The target was an RNA recognition motif (RRM) domain of mouse RNA-binding protein 5. Its site comprised one face of a helix, the loop after it and a short strand.

Target sequence: DTIILRNIAPHTVVDSIMTALSPYASLAVNNIRLIKDKQTQQNRGFAFVQLSSAMDASQLLQILQSLHPPLKIDGKTIGVDFAKS

Starting minibinder, 93 residues: ESLKSFARRVILRVARKAKRKGLSPKQVAKKLKKKFGKYLKKYEFKEVEKKDPRIYIIKFYFKDGERAYLVIRYYKKKKKIIDYFQLVQKDDQ

The starting binder laid its sheet across this site. From strand 4, Phe85 and Leu87 met a hydrophobic patch around target Met18, while Gln89 hydrogen-bonded to target Asn31 and the Ile32 backbone. Binder Tyr69 rested on target Val14, and binder Lys59 formed a salt bridge with target Asp15. All structures and outcomes here were predicted by computer, and none was measured. Each mutant was compared with its parent, the best design up to that point.

Val71→Asn with Gln86→Phe left the modelled interaction about the same. Valine had packed against target Met18 and Ser22, which asparagine only grazed, and position 86 stayed at the margin of the interface. Neither replacement was kept.

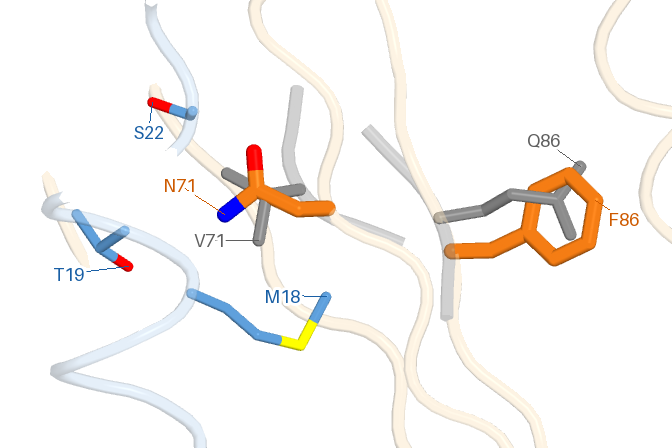
Val71→Asn and Gln86→Phe with target Met18, Thr19 and Ser22, showing old side chains in gray, new ones in orange and target residues in blue. Dashes in these pictures mark polar contacts in a single prediction; the description keeps to bonds found in a majority of the models.

Tyr69→Phe caused a large predicted loss. Tyrosine had lain against target Val14, and the mutant could not be placed reliably. The hydroxyl apparently mattered, although the contacts did not show why.

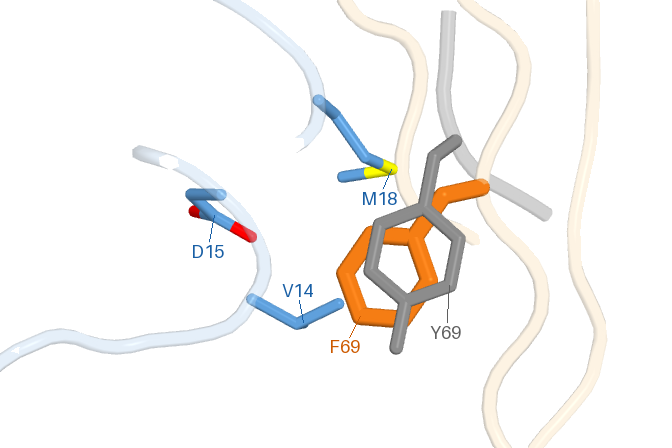
Tyr69→Phe with target Val14, Asp15 and Met18.

Phe85→Leu with Gln86→Phe made the modelled interaction much stronger, and this mutant became the parent. Leu85 retained target Met18, Leu21, Ala25 and Val29, exchanging Ser22 for Ser26 and Ala28. Phe86 packed against target Leu27 and Ala28, and its backbone hydrogen-bonded to those of Leu27 and Val29. Binder Tyr84 and Arg8 also gained bonds to the target backbone. The smaller leucine may have let strand 4 approach and pair with the loop, but neither replacement was tested alone.

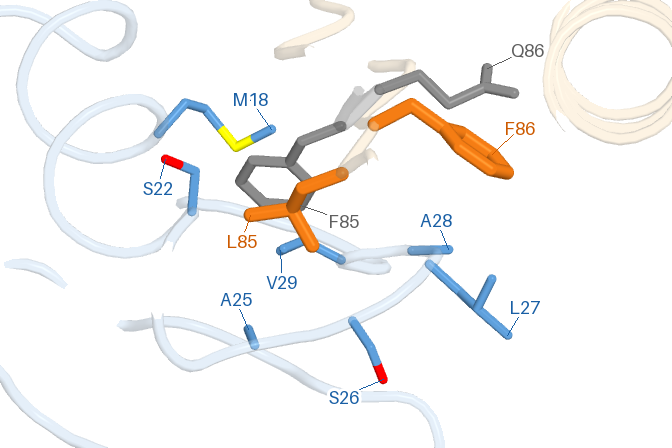
Phe85→Leu and Gln86→Phe with target Met18, Ser22 and Ala25 through Val29.

Asp83→Asn brought a predicted gain and was carried forward. Aspartate had only brushed target Ser22, whereas asparagine hydrogen-bonded to Ser26 and to the backbones of Ser22 and Ala25. An amide can donate hydrogen bonds to backbone carbonyls and a carboxylate cannot, which probably explained the difference.

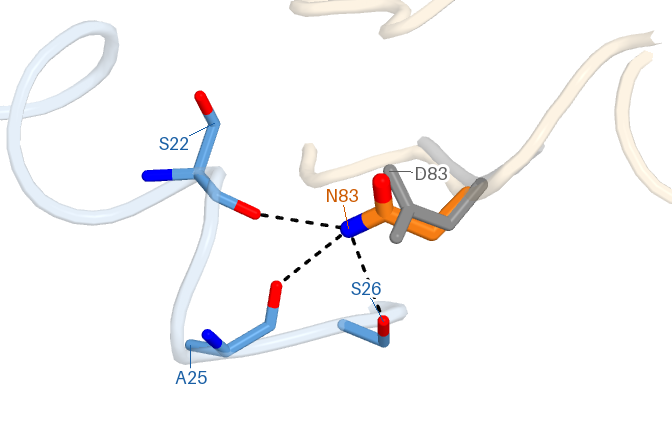
Asp83→Asn with target Ser22, Ala25 and Ser26.

With Lys4→Tyr and Tyr84→Leu, the modelled interaction became much weaker. Position 4 hardly reached target Asn30 in either form. Leu84 still touched target Leu27 but lost the backbone bond to it, and binder Asn83 lost its bonds to the target backbone. This suggested loosened strand pairing, though the two replacements were not separated.

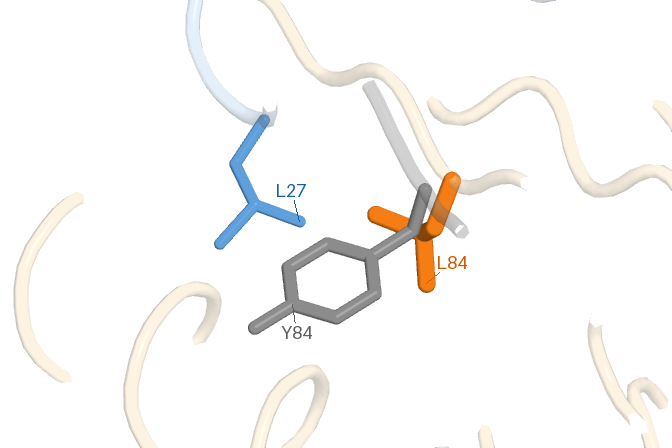
Tyr84→Leu with target Leu27.

Tyr69→Asn with Phe86→Arg produced a large predicted loss. Tyr69 had covered target Val14, Asp15 and Met18, of which asparagine reached only Met18. Arg86 kept the backbone pairing and added hydrogen bonds to target Val29 and Asn30, but stopped packing against Leu27. The new polar contacts seemingly could not make up for reduced packing at one or both positions.

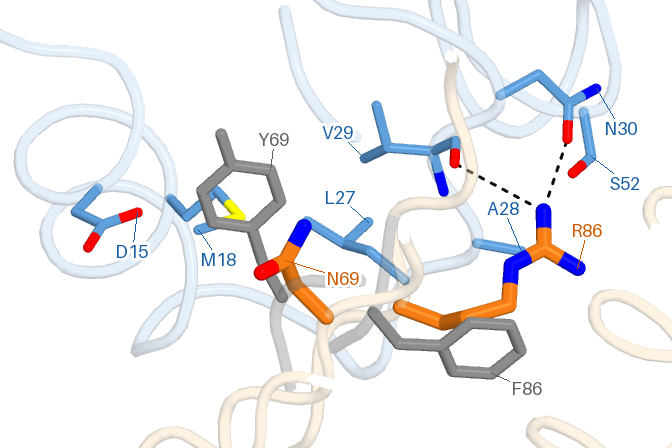
Tyr69→Asn and Phe86→Arg with target Asp15, Met18 and Leu27 through Asn30.

Leu87→Ile sharply weakened the modelled interaction. Leucine had fitted among target Met18, Val29, Asn31 and Ile32, and no dependable complex emerged with isoleucine. Since the two are equal in size and similarly hydrophobic, branching next to the backbone was the likely problem.

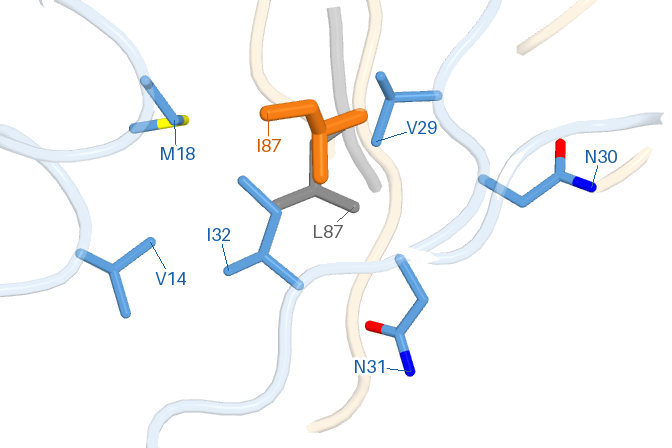
Leu87→Ile with target Val14, Met18 and Val29 through Ile32.

Arg73→Leu with Phe86→Ile made little predicted difference, and the parent stayed. Leu73 lay against target Ser22 and Pro23 as arginine had. Ile86 lost packing with target Leu27 but preserved the Ala28 contact and the backbone pairing, suggesting that an aromatic ring was dispensable there.

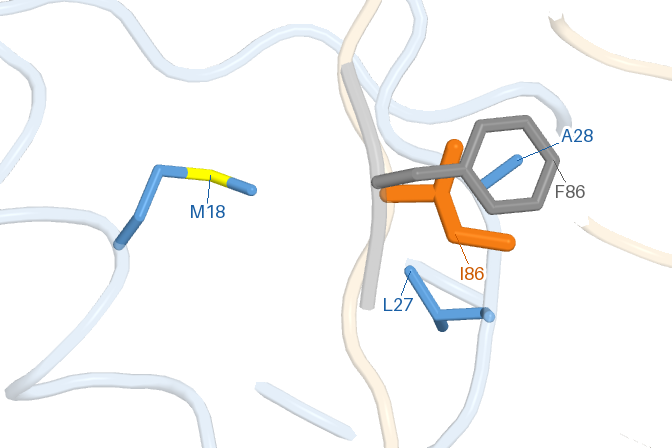
Phe86→Ile with target Met18, Leu27 and Ala28.

Ile55→Trp led to a large predicted loss. Isoleucine had skimmed target Thr19 and Ser22, while tryptophan pressed against Thr19 and Pro23. However, binder Ile57, Tyr69 and Arg73 lost their respective contacts with target Asp15, Met18 and Ser22. The bulky ring may have shifted the sheet on the helix.

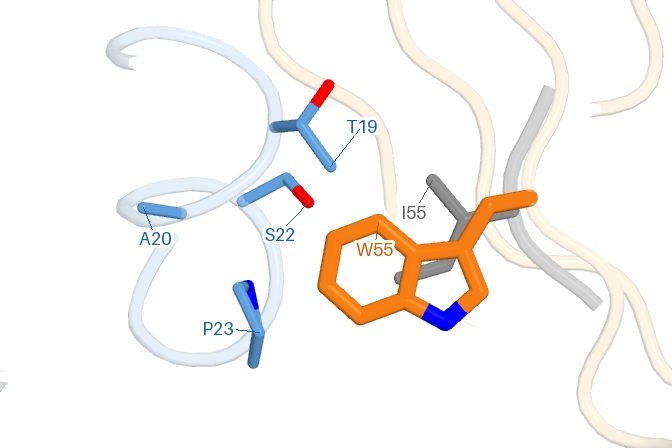
Ile55→Trp with target Thr19, Ala20, Ser22 and Pro23.

After Ile55→Val and Leu85→Ile, the modelled interaction was essentially unchanged. Val55 remained peripheral, and Ile85 held on to target Met18, Leu21 and Val29 while trading Ala25 and Ser26 for Ser22 and Leu27. This pocket appeared to accept either aliphatic shape. The pair was not adopted.

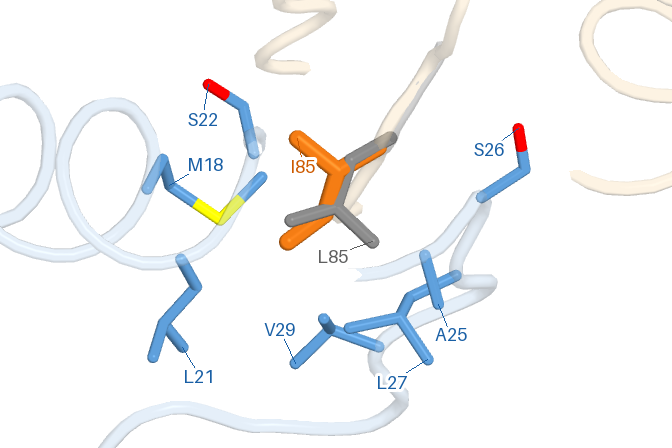
Leu85→Ile with target Met18, Leu21, Ser22, Leu27 and Val29.

Tyr84→Gln with Gln89→Phe left the modelled interaction far weaker. Position 84 gave up both its packing and its backbone bond with target Leu27. Phenylalanine, having no polar side-chain atoms, could not reproduce the bonds from Gln89 to target Asn31 and Ile32. Damage at either end of strand 4 could have been responsible.

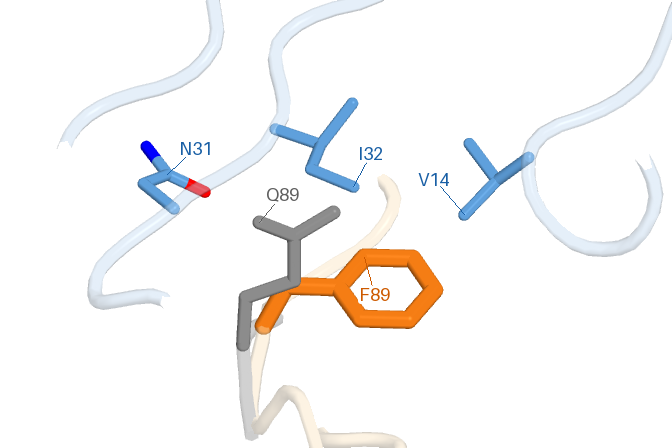
Gln89→Phe with target Val14, Asn31 and Ile32.

Gln93→Ser gave no clear predicted gain or loss and was not retained. The binder's terminal residue went from a glancing contact with target Lys36 to an equally faint one with Gln41.

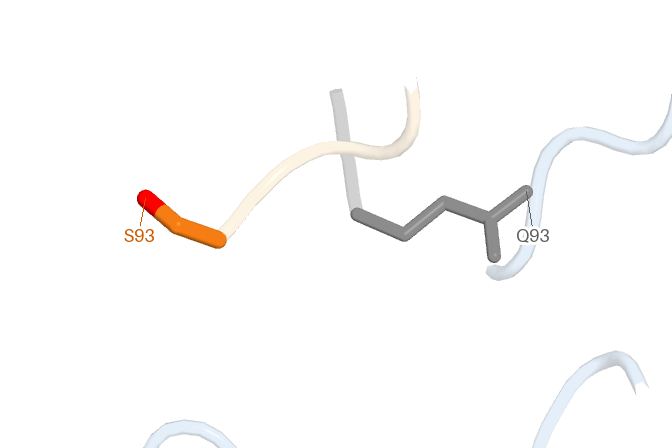
Gln93→Ser, with the old binder laid onto the new pose and no target residue near enough to draw.

Combining Leu85→Tyr and Gln89→Leu resulted in a large predicted loss. Tyr85 hydrogen-bonded to the backbone of target Met18 but lost leucine's packing against Met18 and Leu21. Leu89 touched target Val14 in place of the bonds to Asn31 and Ile32. An oversized residue at 85, a missing amide at 89, or both could have accounted for it.

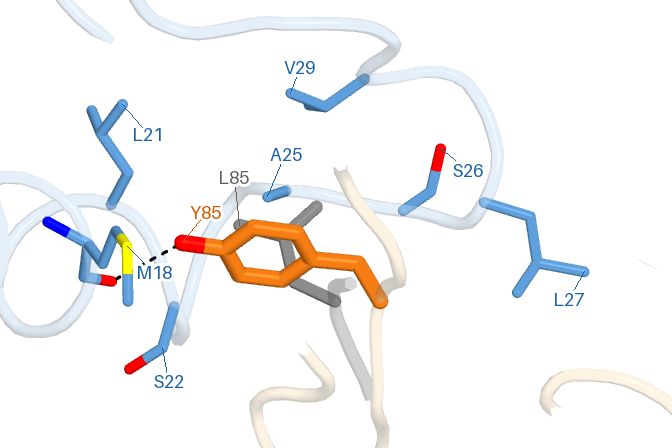
Leu85→Tyr with target Met18, Leu21, Ser22, Ala25 and Val29.

With Arg8→Lys, the modelled interaction held steady, and arginine was kept. It had hydrogen-bonded to target Asn30 and the Val29 backbone, whereas lysine scarcely reached Asn30. Those bonds from the binder's helix therefore seemed to contribute little.

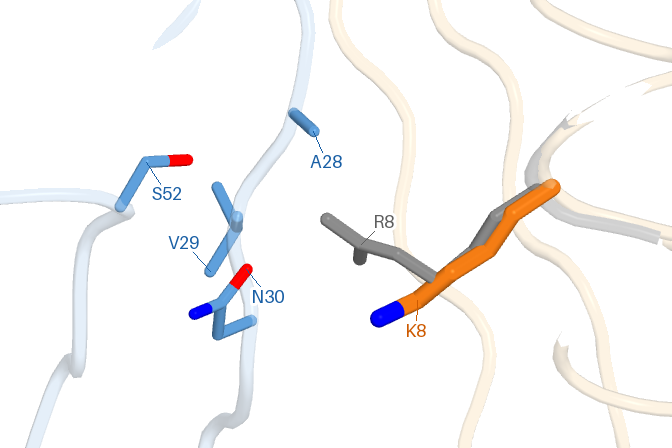
Arg8→Lys with target Ala28, Val29, Asn30 and Ser52.

Leu87→Phe made the modelled interaction much weaker. No trustworthy arrangement was found for the mutant, so its contacts could not be read. The ring was plausibly too large for the space leucine had filled between target Met18 and Ile32.

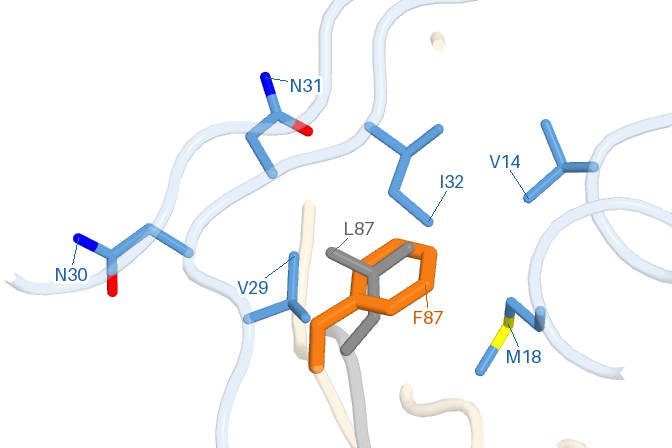
Leu87→Phe with target Val14, Met18 and Val29 through Ile32.

Ile57→Phe was predicted to be neutral and was not carried forward. Both side chains leaned on target Asp15, so this position apparently had room for a ring but no particular use for one.

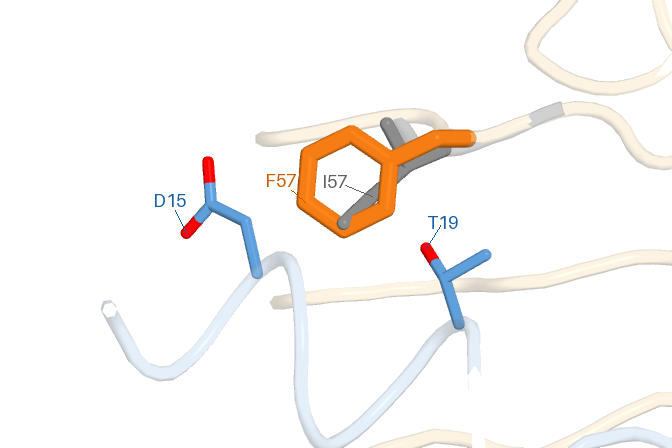
Ile57→Phe with target Asp15 and Thr19.

Leu85→His incurred a large predicted loss, and the binder's placement became uncertain. Leucine had nestled against target Met18, Leu21 and Val29, nonpolar surroundings that probably suited a polar imidazole poorly.

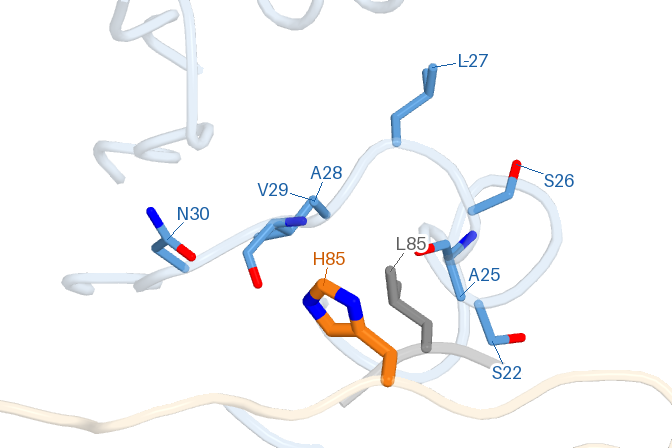
Leu85→His with target Ser22 and Ala25 through Asn30.

Arg73→Glu with Leu87→His greatly weakened the modelled interaction. Arg73 had contacted target Ser22 and Pro23, and Leu87 the patch around target Met18, but the mutant yielded no reliable complex for comparison. The other results at 87 made histidine the likelier cause, although the charge reversal at 73 could not be excluded.

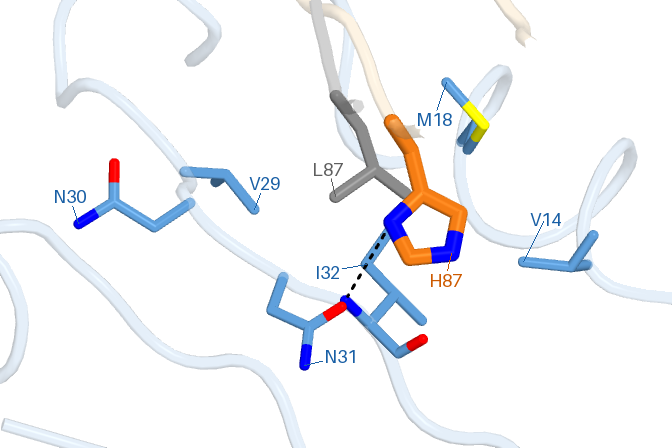
Leu87→His with target Val14, Met18 and Val29 through Ile32.

The best design overall carried Asp83→Asn, Phe85→Leu and Gln86→Phe, and its modelled interaction was far stronger than that of the starting binder.

Final sequence: ESLKSFARRVILRVARKAKRKGLSPKQVAKKLKKKFGKYLKKYEFKEVEKKDPRIYIIKFYFKDGERAYLVIRYYKKKKKIINYLFLVQKDDQ

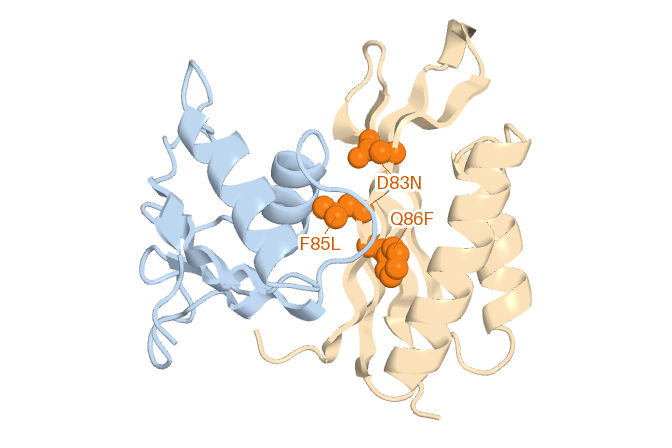
The whole final complex, with the target in pale blue, the binder in pale orange and side chains that differ from the start as orange spheres.

For this target, the predictions favored a binder strand running from position 83 to 89, with the backbone at 84 and 86 paired to target Leu27 and Val29. Along it they preferred asparagine at 83 to bond with the end of the target helix, leucine or isoleucine at 85, and specifically leucine at 87, the latter two positions sharing target Met18. Hydrophobic phenylalanine or isoleucine served at 86. Tyrosine at 84 and glutamine at 89 looked worth preserving, although both were changed only in double mutants. Beyond this strand, the predictions favored tyrosine at binder position 69, over target Val14, and tolerated Lys8, Phe57, Leu73 and Ser93 in the binder. They disfavored tryptophan at 55, phenylalanine at 69, rings at 85 or 87, and isoleucine at 87.